Mutations at the interface of a nanobody and a dehydratase

The target is 4a-hydroxytetrahydrobiopterin dehydratase from the Terrabacteria group: MDWEERENPKRLVKTFAFPNFREALDFANRVGALAERENHHPRLTVEWGRVTVEWWTHSAGGVTEKDREMARLTDALLQR

The starting binder is a 121-residue nanobody: EVKLVESGGGLVQPGGSLRLSCAASGRTDDILGMGWYRQTPGKQRDLVAGILINGYIEYGDSVKGRFTISRDNTKNTVYLQMNSLKPEDTAVYYCAAEVFSRREPPEIDYWGQGTQVTVSS

Modelled complex:
């Protein structure tokens, strides 16, 4: 599953599916822990069975290499 | 490269309390979370409590309201305060650390040696 680049602002967006809200929230919190460690923070939307993650660099007004790195690390959180 | 050292287990009477400690050392900058699991013979390890570096806390259903996880200011030591202990809480308690490397992103768990908690008259 590829990250989609959207506009206004330019950002990388991906939606992740889960069986229920608890698993979605668990994943979102792991992304949050990663964001705190890396001092680079996404927009997170958590819904029943779904997490939408959006990466961009506010100071750049768009997508930087750090955002691409964070997207890759986000995908890797699903590997156990 | 992450080492976990546990302490605080022992024998207590039902209704009693214990406090477990776990200190992490080594390359702790890749830790995303720490927590406690417990295991009885013949069963898999069950989550007791976990805390992520962003402060998110999760408890196992059977310990909610009786156990409290916390951490020190450095975030390299976690504690488990166990109150209102029951015979069913008898188990080996393991400290665990969830490690996630930037360069090799597969998640890796590190485990302590385990400490026995026995709740008996």
């Amino acid at each position: 599953m590829d990250w989609e680049e959207r506009e206004n602002p330019k950002r990388l967006v991906k939606t992740f599916a889960f069986p229920n809200f608890r698993e979605a929230l668990d994943f979102a919190n792991r992304v949050g822990a990663l964001a705190e460690r890396e001092n680079h923070h996404p927009r997170l939307t958590v819904e029943w069975g779904r997490v939408t993650v959006e990466w961009w660099t506010h100071s750049a007004g768009g997508v930087t290499e750090k955002d691409r790195e964070m997207a890759r690390l986000t995908d890797a959180l699903l590997q156990r | 490269e992450v080492k976990l050292v546990e302490s605080g287990g022992g024998l207590v009477q039902p209704g009693g309390s214990l406090r477990l400690s776990c200190a992490a050392s080594g390359r702790t900058d890749d830790i995303l979370g720490m927590g406690w699991y417990r295991q009885t013979p013949g069963k898999q390890r069950d989550l007791v409590a976990g805390i992520l570096i962003n402060g998110y806390i999760e408890y196992g259903d059977s310990v909610k309201g009786r156990f409290t996880i916390s951490r020190d200011n450095t975030k390299n030591t976690v504690y488990l305060q166990m109150n209102s202990l029951k015979p069913e809480d008898t188990a080996v308690y393991y400290c665990a650390a969830e490690v996630f490397s930037r360069r090799e992103p597969p998640e890796i768990d590190y485990w302590g040696q385990g400490t026995q908690v026995t709740v008996s008259s």

The site is largely helical. Target Ala33, Leu34, Leu73, Ala76 and Leu77 offer nonpolar surface, with charged Asp26, Arg30, Arg37, Glu38 and Arg80 nearby. All three binding loops, CDR1 to CDR3, take part. Numbering is sequential along each chain, not by an antibody scheme. All structures and outcomes are computed, and none is confirmed by experiment.

With phenylalanine in place of Asn54 and histidine in place of Glu98, the binder is predicted to engage the target far less strongly than the starting sequence. In CDR2, Asn54 hydrogen-bonds to the backbone of target Asn29; in CDR3, Glu98 forms a salt bridge with target Arg30. The mutant has no reliable pose, and either loss could be responsible.

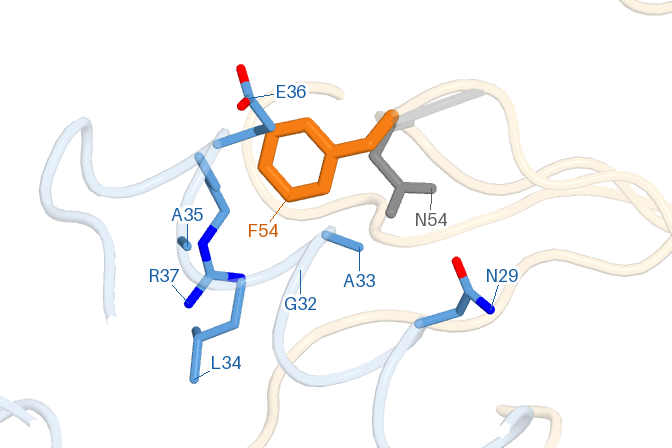
Phenylalanine (orange) in place of Asn54 (gray), laid onto the earlier pose near target Asn29 and Glu36 (blue). These views use one predicted model apiece and draw its polar contacts as dashes; the description keeps to bonds found in a majority of the models.

With isoleucine in place of Arg102 and glutamine in place of Glu107, predicted affinity goes down. The original CDR3 residues form salt bridges, Arg102 with target Glu38 and Glu69, and Glu107 with target Arg30. Neutral replacements cannot keep these charge pairs, though the mutant's placement is uncertain.

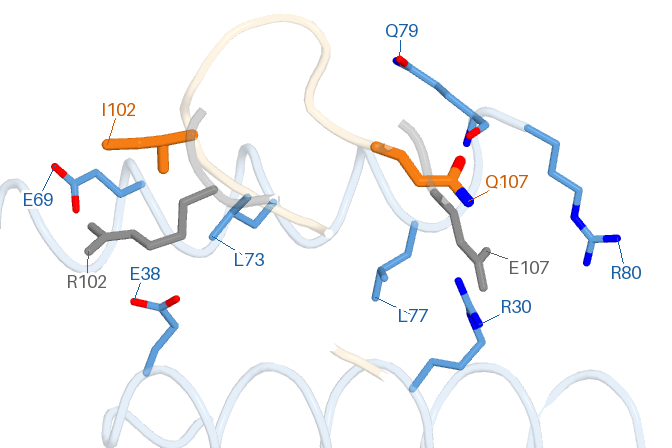
Isoleucine at 102 and glutamine at 107, with target Arg30, Glu38 and Glu69.

With serine in place of Leu32, computed affinity stands far below that of the parent sequence. This CDR1 leucine rests against target Ala33. No dependable pose emerges, but small, polar serine probably covers that nonpolar surface poorly.

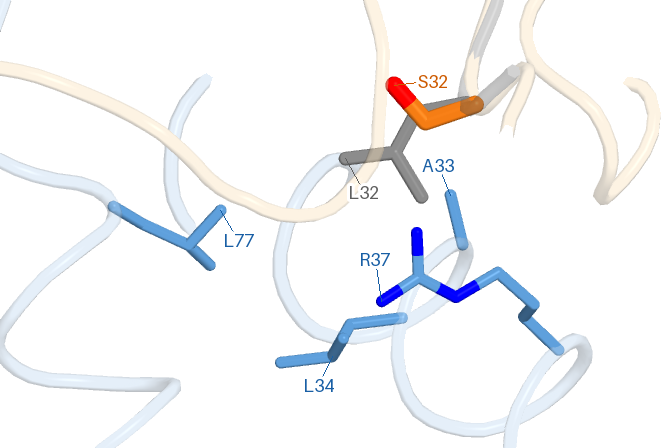
Serine in place of Leu32, laid onto the earlier pose near target Ala33 and Leu34.

Once leucine is introduced in place of both Phe100 and Glu107, the nanobody becomes a far tighter predicted binder, and this mutant is the new parent sequence. Leu100 keeps phenylalanine's contacts with target Leu34, Leu73, Ala76 and Leu77, and its backbone hydrogen bond to Arg37. Position 107 trades the bridge to target Arg30 for packing against Leu77 and Arg80. Wider nonpolar coverage may explain the gain, but neither mutation can be credited alone.

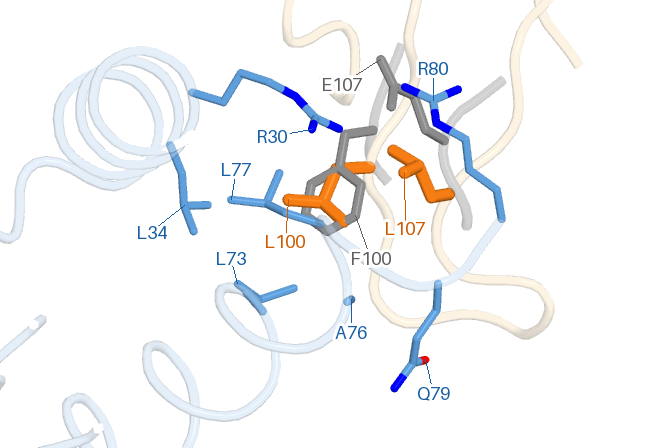
Leucines at 100 and 107, with target Leu34, Leu73, Leu77 and Arg80.

The modelled effect of arginine in place of Tyr56 on binding is strongly negative. The CDR2 tyrosine lies against target Asn29. Arginine pairs with target Asp26 but also approaches the like-charged Arg22. The pose shifts, and binder Leu52 loses target Asn29 and Arg30. These costs apparently outweigh the new salt bridge.

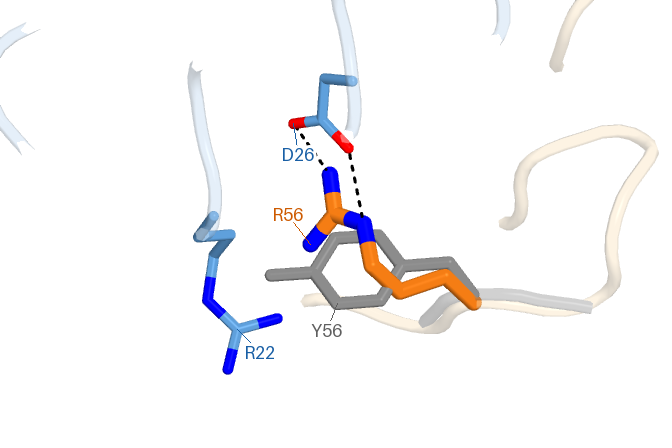
Arginine in place of Tyr56 near target Arg22 and Asp26, with the old binder laid onto the new pose.

With isoleucine in place of Leu100, the binder is expected to engage the target about as strongly as the parent sequence, which is kept. The backbone bond to target Arg37 and packing against Ala76 and Leu77 survive, while contacts with Leu34 and Leu73 disappear. The position seems to tolerate some variation in nonpolar shape.

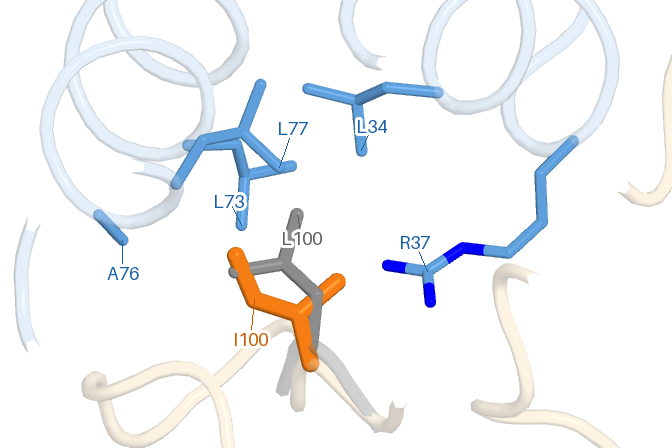
Isoleucine in place of Leu100, with target Leu34, Arg37, Leu73, Ala76 and Leu77.

With glutamate in place of Asp29 and lysine in place of Tyr56, predicted affinity drops sharply. Asp29 in CDR1 only grazes target Arg37, while Tyr56 meets target Asn29. The result echoes arginine at 56, but two mutations and an unreliable pose leave the cause open.

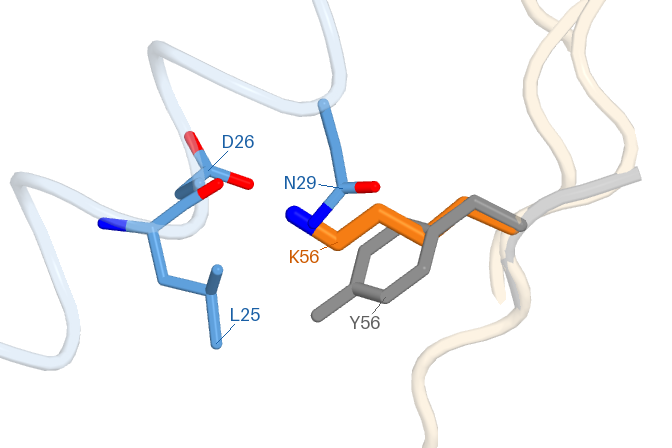
Lysine in place of Tyr56, laid onto the earlier pose near target Asp26 and Asn29.

With tyrosine in place of Arg102, computed affinity stands far below the parent's. Tyrosine hydrogen-bonds to target Arg37 and removes a nearby like charge, but gives up the salt bridge to target Glu38. That bridge appears to be worth more.

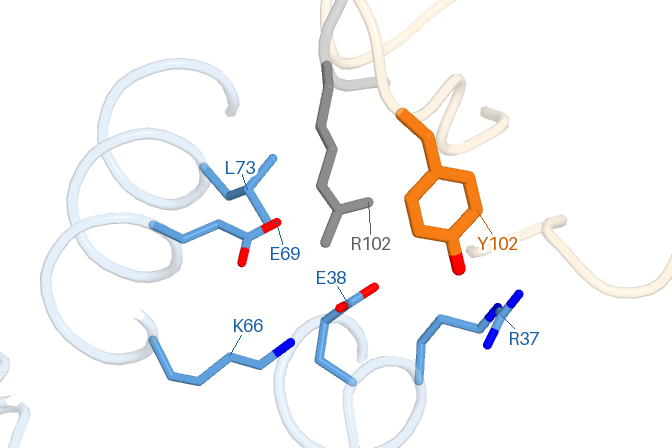
Tyrosine in place of Arg102, with target Arg37 and Glu38.

Once it has asparagine in place of Tyr56 and phenylalanine in place of Asp109, the nanobody becomes a far weaker predicted binder. Asn56 still touches target Asn29, while position 109 in CDR3 exchanges a salt bridge with target Arg80 for packing alone. The lost charge pair, the lost ring at 56, or both may matter.

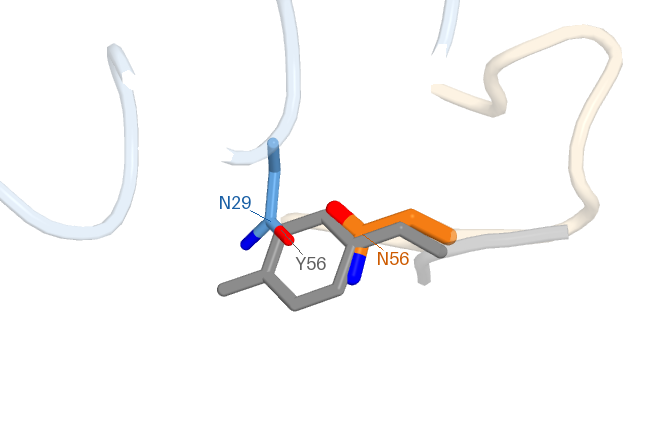
Asparagine in place of Tyr56, beside target Asn29.

The computed effect of leucine in place of Ile53 on binding is strongly positive, and the mutation joins the parent sequence. Both isomers lie against target Ala33 and Arg37, but neighbouring binder Asn54 gains another hydrogen bond to target Asn29. Moving the side chain's branch away from the backbone may let CDR2 settle more favorably.

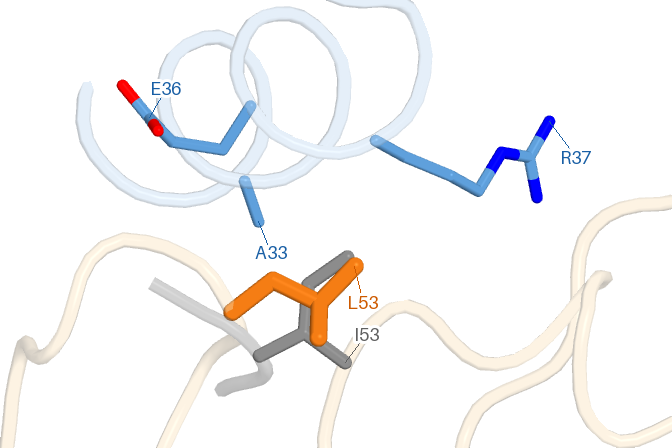
Leucine in place of Ile53, with target Ala33, Glu36 and Arg37.

With glycine in place of Arg103 and arginine in place of Pro106, the binder is predicted to engage the target about as strongly as the parent sequence, which stays unchanged. Position 103 loses a marginal contact with target Arg72, and 106 keeps target Gln79 but loses Arg80. Neither original CDR3 side chain seems essential.

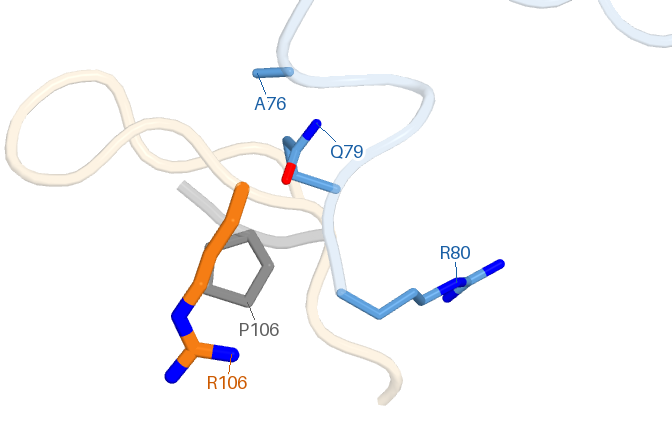
Arginine in place of Pro106, with target Ala76, Gln79 and Arg80.

With arginine in place of Pro106 and tyrosine in place of Leu107, predicted affinity goes up, and both mutations carry forward. Arg106 gives up proline's contacts and finds no stable partner. Tyr107 still covers target Leu77 and Arg80, without leucine's backbone bond to Gln79. Binder Glu98 gains packing against target Arg80, while binder Leu100 loses target Ala76. These mixed changes do not clearly explain the gain.

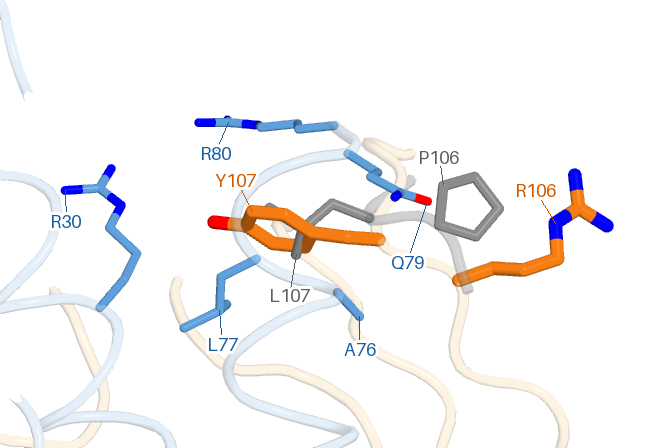
Arginine at 106 and tyrosine at 107, with target Leu77, Gln79 and Arg80.

With glycine in place of Leu52 and isoleucine in place of Asn54, modelled affinity stands far below that of the parent sequence. Glycine loses leucine's packing against target Asn29 and Arg30. Isoleucine touches target Gly32 and Glu36 but cannot supply asparagine's hydrogen bonds to Asn29. Either loss could loosen CDR2's hold.

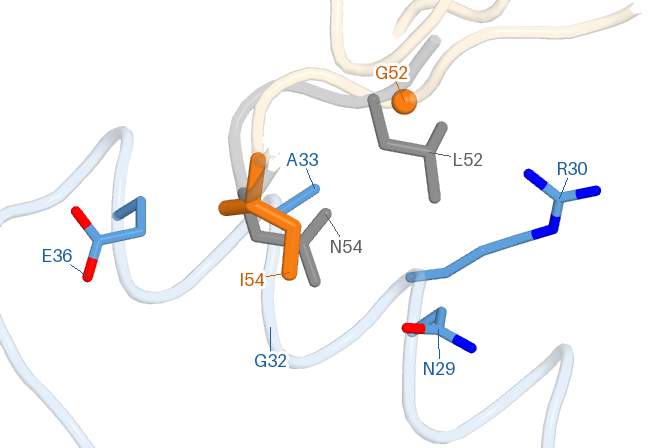
Glycine at 52 and isoleucine at 54, with target Asn29, Arg30, Gly32 and Glu36.

Once it has tryptophan in place of Leu52 and leucine in place of Tyr107, the nanobody becomes a weaker predicted binder. Tryptophan keeps target Arg30 but trades Asn29 for Ala33. Leu107 retains target Leu77 and Arg80 and restores the backbone bond to Gln79. Extra bulk at 52 or the missing ring at 107 could account for the decline.

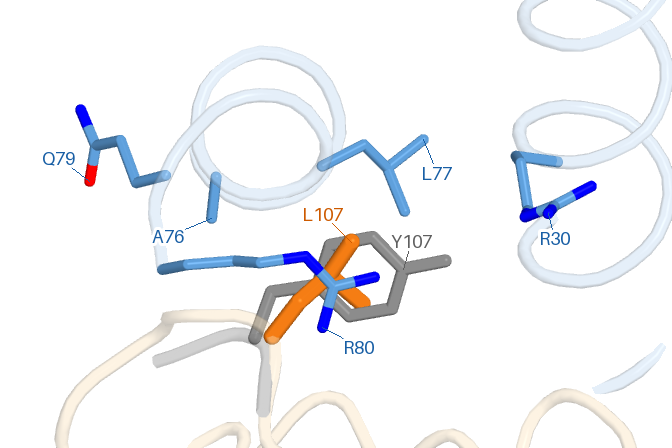
Leucine in place of Tyr107, with target Leu77, Gln79 and Arg80.

The predicted effect on binding of tryptophan in place of Glu98 and aspartate in place of Tyr107 is strongly negative. Glu98 bridges target Arg30 and Arg80, and Tyr107 covers target Leu77. The mutant cannot be placed with confidence, but removing charge between arginines and adding it beside a leucine both seem unfavorable.

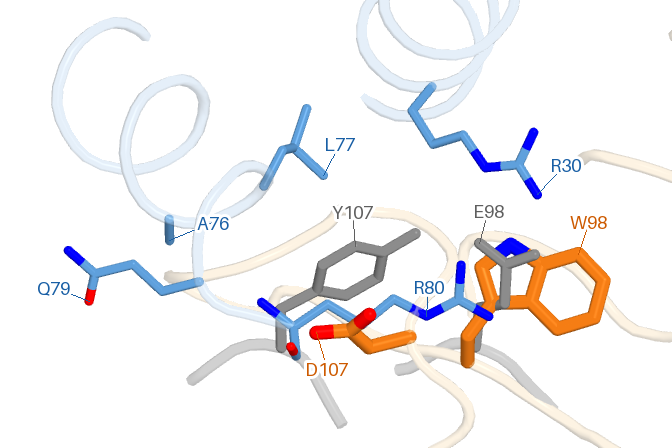
Tryptophan at 98 and aspartate at 107, laid onto the earlier pose near target Arg30, Leu77 and Arg80.

With glycine in place of Asp30, the binder is expected to engage the target less strongly than the parent sequence. The CDR1 backbone bond to target Arg37 persists, so contacts do not explain the loss. Greater loop flexibility or the missing negative charge might.

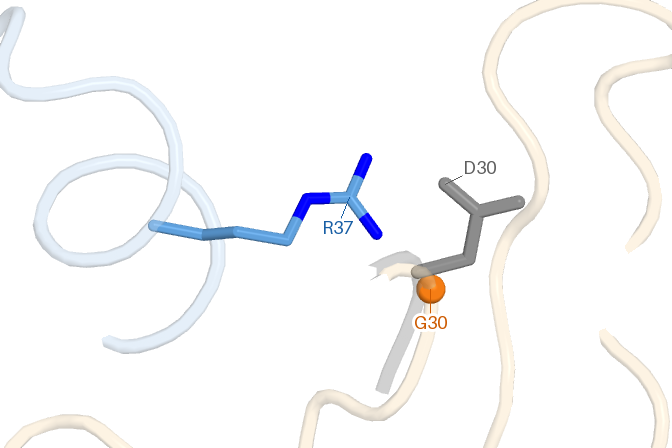
Glycine in place of Asp30, beside target Arg37.

With glycine in place of Asp30 and glutamine in place of Glu98, predicted affinity falls steeply. Gly30 again keeps its backbone bond, but Gln98 loses the bridges to target Arg30 and Arg80 and makes no lasting contact. Since glycine alone costs less, and glutamine closely matches glutamate in size, the charge at 98 probably matters.

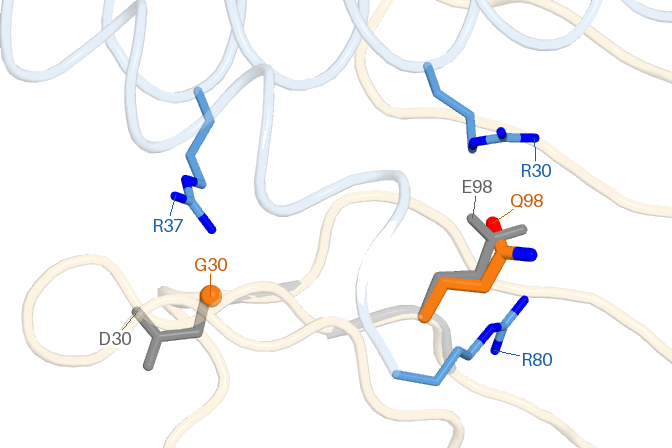
Glycine at 30 and glutamine at 98, with target Arg30, Arg37 and Arg80.

With leucine in place of Tyr56 and tyrosine in place of Leu100, computed affinity stands far below the parent's. Leu56 still meets target Asn29. Tyr100 adds packing against target Leu34 and Ala76 and hydrogen bonds to the backbones of Leu73 and Leu77. The added contacts do not explain the loss; burying a hydroxyl or removing the ring at 56 may be costly.

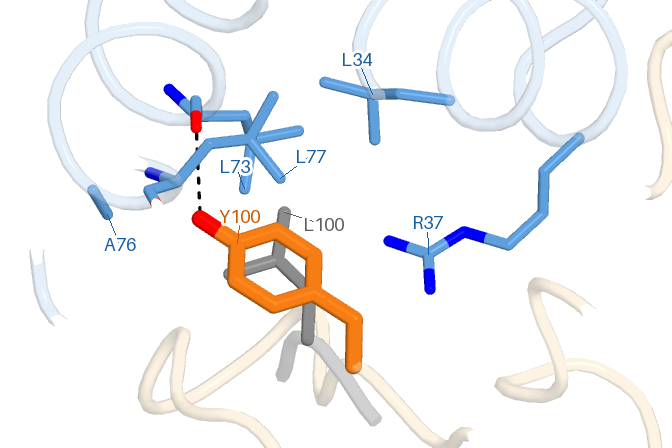
Tyrosine in place of Leu100, with target Leu34, Leu73, Ala76 and Leu77.

The best design overall carries Leu53, Leu100, Arg106 and Tyr107. Its interface is confidently modelled, and its predicted binding is far better than the starting binder's. Its sequence is: EVKLVESGGGLVQPGGSLRLSCAASGRTDDILGMGWYRQTPGKQRDLVAGILLNGYIEYGDSVKGRFTISRDNTKNTVYLQMNSLKPEDTAVYYCAAEVLSRREPRYIDYWGQGTQVTVSS

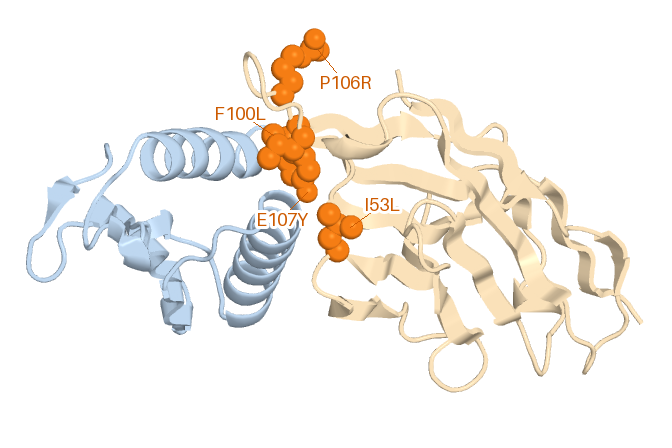
The final complex, with the target pale blue, the binder pale orange and side chains differing from the start as orange spheres.

The predictions favor a binder that covers this target's nonpolar helical surface and pairs with the surrounding charges. Around target Ala33 and Asn29, they favor leucines at binder positions 32, 52 and 53, a hydrogen-bonding asparagine at 54 and tyrosine at 56. Over target Leu77, they favor leucine or isoleucine at 100 and a large uncharged residue at 107, best as tyrosine alongside Arg106. The preferred charges are Glu98 facing target Arg30 and Arg80, Arg102 facing target Glu38, and Asp109 facing target Arg80, with binder Asp30 retained. The preferences at 52, 54, 98, 107 and 109 rest on paired mutations and are less certain.

The predictions disfavor removing those charges, putting serine at 32 or placing a positive residue at 56. An added hydrogen bond or salt bridge does not by itself ensure better predicted binding.